Interviewer: The target is a bAvd-like domain-containing protein from the unclassified Parcubacteria group: MTPPDKTPSVILKIRLLHKELYTIGHKLSKRDKLGIHASVEKCCLELFSMVIAAAFTHRQDKNKIVLLKTARVRCEMLANLMRTEHELGIIAEETYLHISSQMVGIGKDLNGWITYQTQKKS

The starting minibinder is: DRYDQVKDLANSDTWQDYDKQYGGDDYKKAKKKMEKLMSMNKEELEKAAEKTRKEMSKVSNPASFFGLALVAAAIMILLFDFDD

This is the structural model for those sequences.
Amino acid sequence: MTPPDKTPSVILKIRLLHKELYTIGHKLSKRDKLGIHASVEKCCLELFSMVIAAAFTHRQDKNKIVLLKTARVRCEMLANLMRTEHELGIIAEETYLHISSQMVGIGKDLNGWITYQTQKKS
Amino acid sequence: DRYDQVKDLANSDTWQDYDKQYGGDDYKKAKKKMEKLMSMNKEELEKAAEKTRKEMSKVSNPASFFGLALVAAAIMILLFDFDD
């Protein structure tokens, strides 16, 4: 019924995304790494931390949905930042499409988790 | 680097805003505990994670909850790096 206590699959997806974004950062100019890409990594870390915290939270705790909804907003913010990096020519189209695909998957997982969390009373 | 990730998390405006929104000053206490976590070995972190999970189940105060939630997130980030 609830996700596994230890490591829900969406946490692993976000961990992988975070490592990939960090690797991308190493390939960027100093200006971009310390500028917009720093915002990308910060946003991803916040997303990661909110989802981890939600996994630690009992299903019946009202604060769990707050964490999950905040995470969903961070996922959308990250998508917008990645679009901006692509539009500015900071990352190649292939890199952007790959990251975008991962973010779509994470977003779908979060939507499903939020839906599950809101249906538990039925 | 796991230490950089925890330091960045400790300075997160999002987490700090949750603490302030609910009228607590527990964010400073959570931030200090996160600094101590960075010196812990894997076994100590696993113990801290279980203790934090139990404490989160007992808390009725939202400000105390989000402080514990932040600590829980930091612990798991550190534990993931031991598996790398």

Designer: All structures and effects on binding here are computed, and none has been tested experimentally.

Interviewer: Tell me if swapping in A72G and M76D on the binder compromises binding.

Designer: Yes, predicted binding is severely compromised. Binder A72 and M76 both rest on target F56, and M76 also reaches target I52. The variant has no reliable bound arrangement. Aspartate probably suits that greasy patch poorly, and glycine may loosen the helix, but their effects can't be separated.

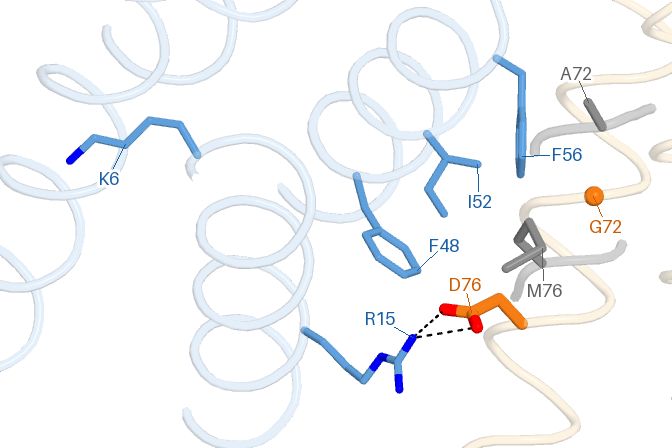
M76D and A72G near target I52 and F56, with old side chains gray, new ones orange and target residues blue. Throughout, dashed lines are the polar contacts of just the one model drawn; the text goes by what most predictions agree on, which may be fewer bonds.

Interviewer: Is Q5M with Y18F harmful or helpful?

Designer: Helpful, according to the prediction. Binder Q5 lies against target H18, and methionine keeps that contact while adding target L45 and F48. At binder position 18, phenylalanine gives up tyrosine's hydrogen bond to target T70 but still contacts M50, V66 and T70. Both swaps make the surface more hydrophobic, which plausibly suits these largely nonpolar neighbors. This variant becomes the current lead.

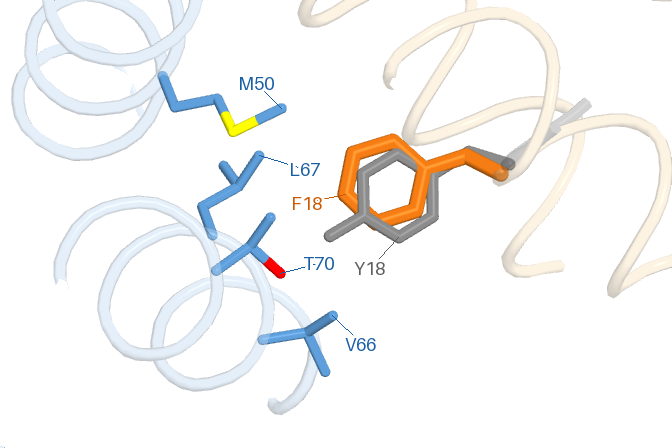
Y18F beside target M50, V66, L67 and T70.

Interviewer: Do M5W, F65V and F80L cost us anything in binding?

Designer: Yes, a great deal in the model, which finds no convincing complex. Binder F65 normally covers target T57, D61, N63 and L67, while F80 covers I11, R15 and F48. Smaller side chains may leave gaps there, and tryptophan may crowd the site methionine fills.

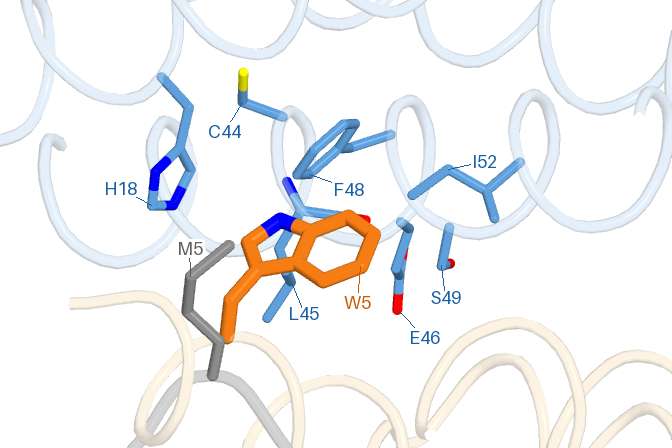
M5W overlaid on the earlier complex, near target H18, L45 and F48.

Interviewer: Does the L9R, M76A variant weaken or strengthen the association?

Designer: It's predicted to weaken it sharply. Binder L9 sits on target L45 and S49, and M76 on target I52 and F56, but the variant has no dependable placement. A long, charged arginine may fit badly where leucine was, though alanine could also contribute.

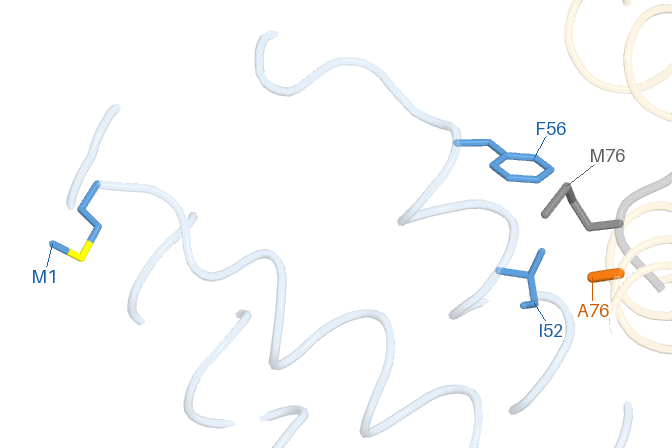
M76A near target I52 and F56.

Interviewer: Tell me if L9F with D84L compromises binding.

Designer: It does, heavily, in the prediction. Phenylalanine keeps leucine's contacts with target L45 and S49. But binder D84 forms a salt bridge with target R15, and its uncharged replacement finds no steady partner. Binder W15 also slips off target A53 and L67. The missing charge pair is a plausible cause, as is extra bulk at position 9.

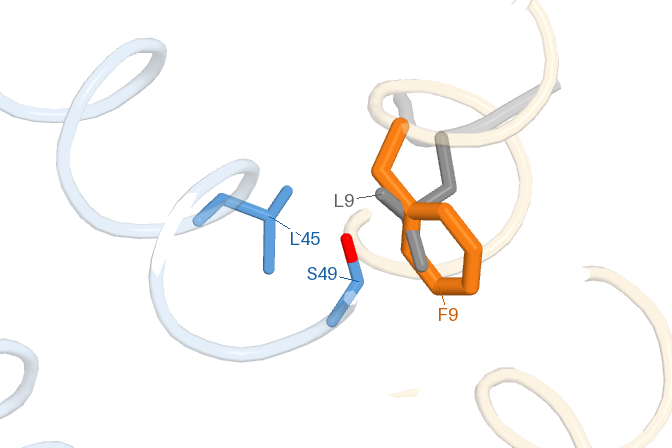
L9F beside target L45 and S49.

Interviewer: Are T14L, M76G and D83M together harmful or helpful?

Designer: Helpful, the model suggests. Binder T14 hydrogen-bonds to target E46 and R74. Leucine bonds to E46 through the backbone and nestles against target E46, M50, T70 and R74, whose carbon-rich portions probably suit it. G76 lets go of target F56 and only grazes I52. M83 brushes target L12, where aspartate had no steady contact, and binder F80 now reaches L12 too. No swap can take sole credit, and all three enter the current lead.

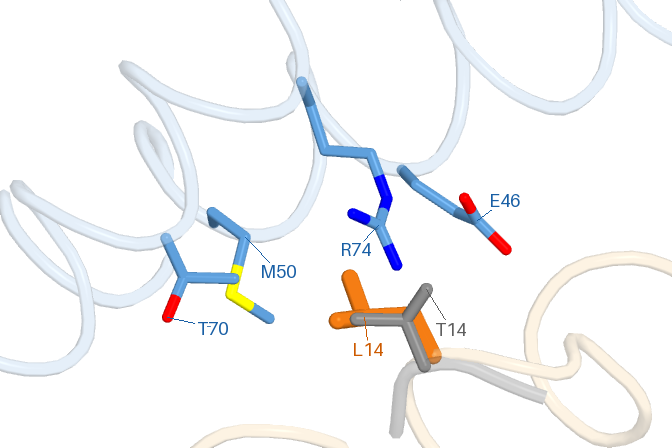
T14L among target E46, M50, T70 and R74.

Interviewer: Do L9I, I75G and D81W cost us anything?

Designer: Yes, the predicted loss is large, with no credible docking. Binder I75 and D81 only skim target F56 and R15, respectively, whereas L9 sits against target L45 and S49. Isoleucine's branch near the backbone may fit poorly, or the other swaps may disturb their helix.

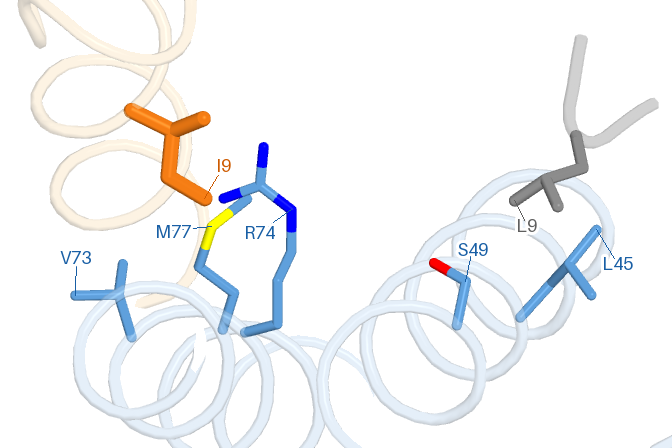
L9I overlaid on the earlier complex, near target L45 and S49.

Interviewer: Does the L9H, F66N, A69P variant weaken or strengthen the association?

Designer: It weakens it greatly in the model, leaving the binder's position uncertain. Polar side chains replace binder L9, on target L45 and S49, and binder F66, on target V66 and L67. Binder A69 scarcely meets target A53, but proline there could kink the helix.

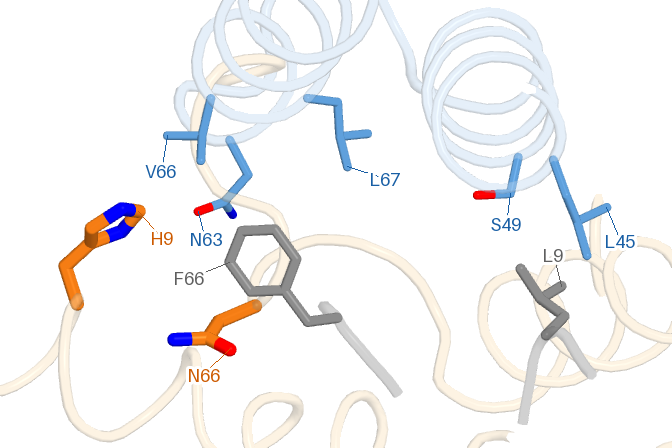
F66N and L9H overlaid on the earlier complex, near target L45, S49, V66 and L67.

Interviewer: Tell me if S12T, D13F and A73D compromise binding.

Designer: Yes, badly, as modeled, and no trustworthy complex emerges. Binder S12 has only a glancing contact with target E46, but D13 makes a salt bridge with target K42 that phenylalanine cannot. Binder A73 lies against target S49, where a charged aspartate may be hard to bury.

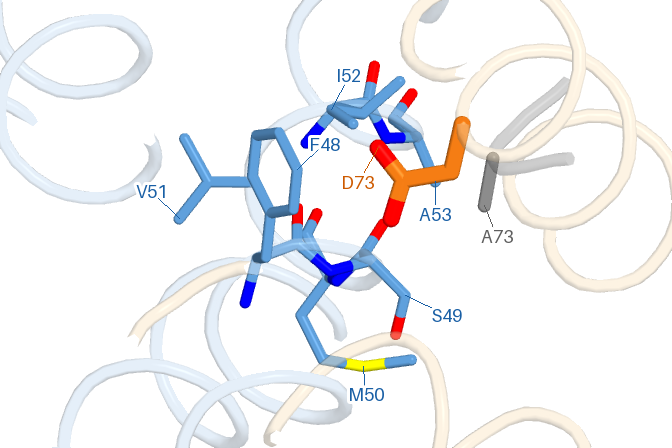
A73D overlaid on the earlier complex, near target S49, I52 and A53.

Interviewer: Is L14F with G76M harmful or helpful?

Designer: Very harmful, by the prediction. Binder F14 keeps leucine's neighbors but loses the backbone hydrogen bond to target E46. The restored M76 regains target I52 and F56, while binder F65 leaves target D61 and F80 leaves target L12. Added bulk may shift the binder, though the contacts don't fully explain so large a drop.

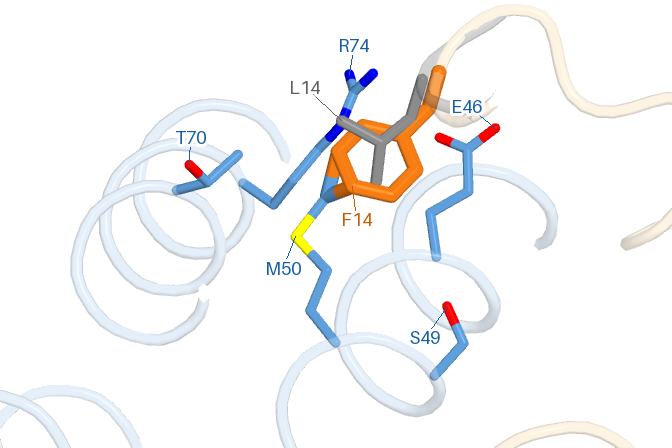
L14F among target E46, M50, T70 and R74.

Interviewer: Do P62D and D81G cost us anything?

Designer: No, they gain predicted binding. Binder P62 only grazes target N63, whereas aspartate hydrogen-bonds to it and forms a salt bridge with target K62. G81 gives up a faint contact with target R15. Binder F66 moves from target V66 to N63, and F18 leaves target T70. The new charge pairing is the likeliest explanation, although it isn't isolated. Both swaps join the current lead.

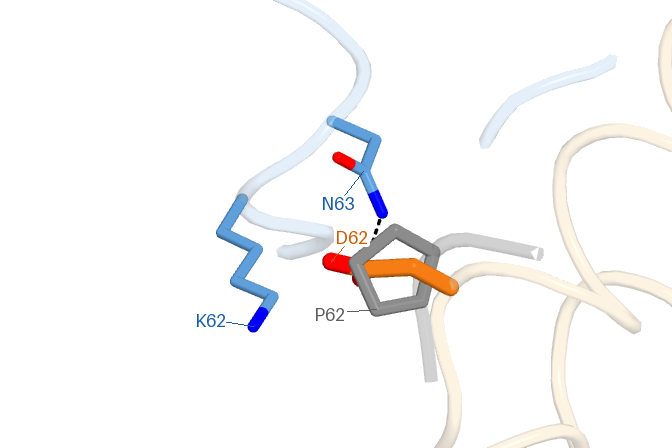
P62D beside target K62 and N63.

Interviewer: Does the L14V, R53A variant weaken or strengthen the association?

Designer: It's expected to weaken it greatly, and the binder docks differently. Binder position 14 leaves the patch around target M50 for target K33 and A38. Binder R53 lies on target F56 and hydrogen-bonds to the backbone of target A55, while its replacement meets target A53 instead. Shortening these side chains may remove anchors that set the orientation.

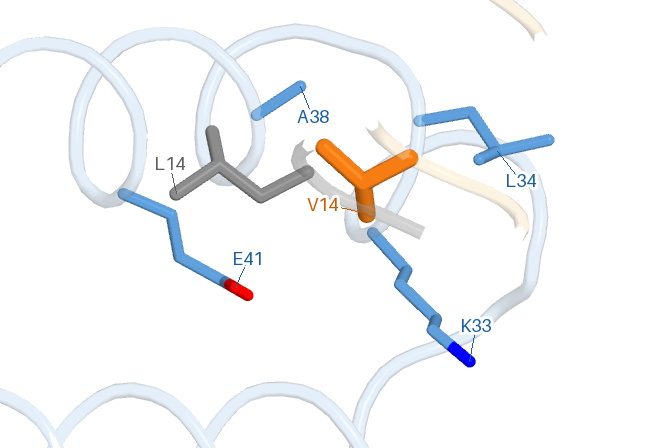
L14V with the designs superimposed, near target K33 and A38.

Interviewer: Tell me if L9V with A73L compromises binding.

Designer: Yes, predicted binding falls steeply, with no well-defined complex. Binder L9 and A73 both contact target S49. Valine may fall short of it while leucine crowds it, so shrinking one and enlarging the other need not balance out.

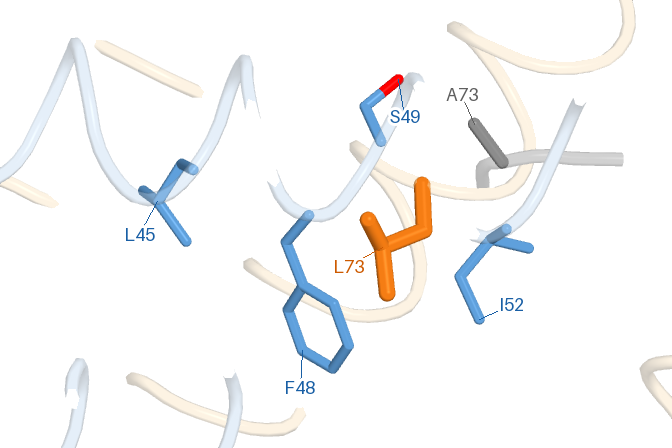
A73L near target L45, F48, S49 and I52.

Interviewer: Is R53L with A69V harmful or helpful?

Designer: Strongly harmful in the model, which can't place the binder reliably. Leucine could in principle cover target F56, but its side chain can't make arginine's hydrogen bond to target A55. Valine also replaces binder A69, which just brushes target A53, and is less comfortable in a helix.

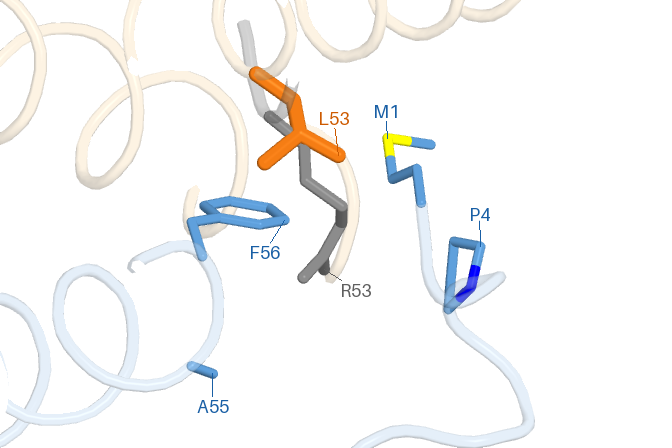
R53L near target A55 and F56.

Interviewer: Do A69Y and F80M cost us anything?

Designer: Yes, some predicted binding is lost. Binder Y69 goes well beyond alanine's reach, contacting target T57, N63 and L67 and hydrogen-bonding to D61 and N63. M80 keeps most of phenylalanine's contacts and adds target I52, but drops target T7 and L12. The hydrogen bonds from binder L14 to target E46 and binder R53 to target A55 also vanish. Those losses may outweigh the gains.

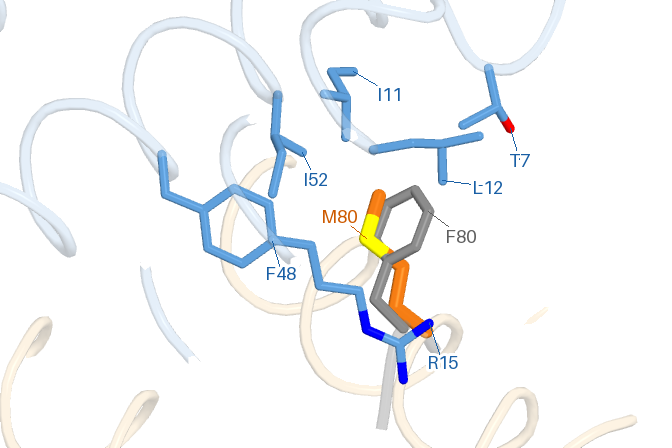
F80M among target T7, I11, L12, R15, F48 and I52.

Interviewer: Does the R53K, F65D, A72R variant weaken or strengthen the association?

Designer: The model has it much weaker and differently docked. Binder K53 holds no steady contact, and R72 sits on target S49, so both positions abandon target F56. Binder D65 loses the ring's patch around target T57 and L67 and only skims L45. Putting charges into these packing sites probably disrupts the fit.

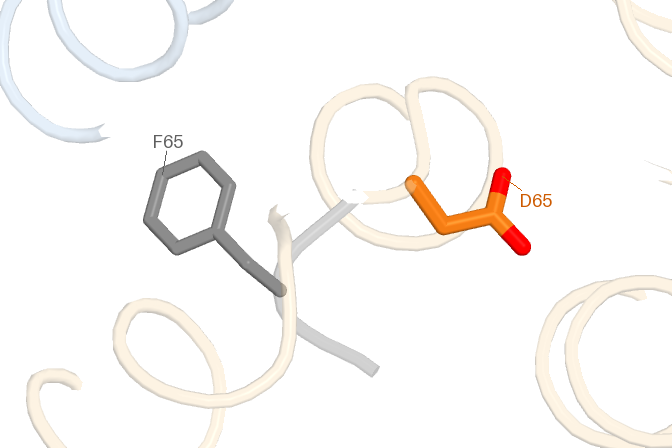
F65D with the designs superimposed and no target residue close enough to draw.

Interviewer: Tell me if D8T with G76A compromises binding.

Designer: Yes, the predicted loss is large. Binder T8 and A76 actually make firmer contact with target L45 and I52, respectively, than the residues they replace. But the hydrogen bonds from binder L14 to target E46 and R53 to target A55 disappear again. A small shift may be responsible, though the contacts leave the size of the loss unexplained.

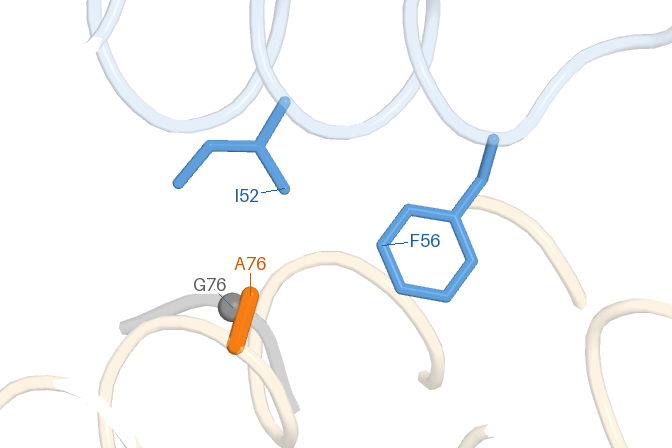
G76A near target I52 and F56.

Interviewer: Which design comes out best overall?

Designer: The one carrying Q5M, T14L, Y18F, P62D, M76G, D81G and D83M. Its modeled interface is confident, and it's predicted to bind far better than the starting design.

Its sequence is: DRYDMVKDLANSDLWQDFDKQYGGDDYKKAKKKMEKLMSMNKEELEKAAEKTRKEMSKVSNDASFFGLALVAAAIGILLFGFMD

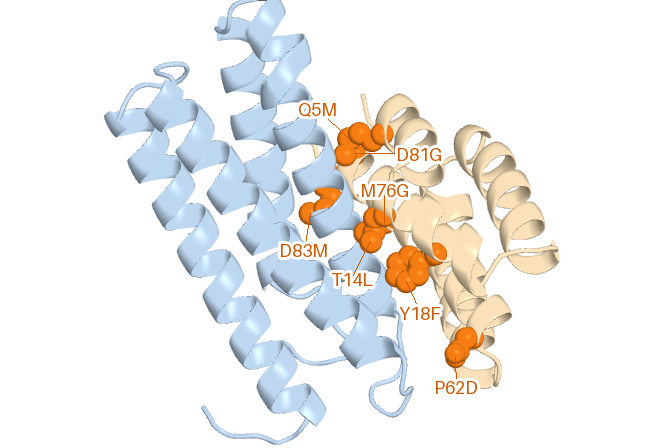
The final complex, with the target pale blue, the binder pale orange and side chains that differ from the start as orange spheres.

Interviewer: What does this target want from a binder?

Designer: The predictions favor hydrophobic coverage along its helices. That means binder M5 on target H18, L45 and F48, binder L14, W15 and F18 around target M50, binder F65 and F66 around target N63 and L67, and binder F80 on the patch containing target I11, L12 and F48. Binder R53 covers target F56 and bonds to the A55 backbone. Acidic side chains suit the edges, with binder D13 meeting target K42, D62 meeting target K62, and D84 meeting target R15 and K19.

They also favor leucine at binder position 9, since every variant replacing it fares much worse, and small residues at 72, 73 and 76, with glycine at 76 in the best design. Swaps always come in groups, so each preference is an inference. The models argue against charges or extra bulk in those tight sites, against trimming the aromatic anchors, and against adding contacts at the expense of the hydrogen bonds to target E46 and A55.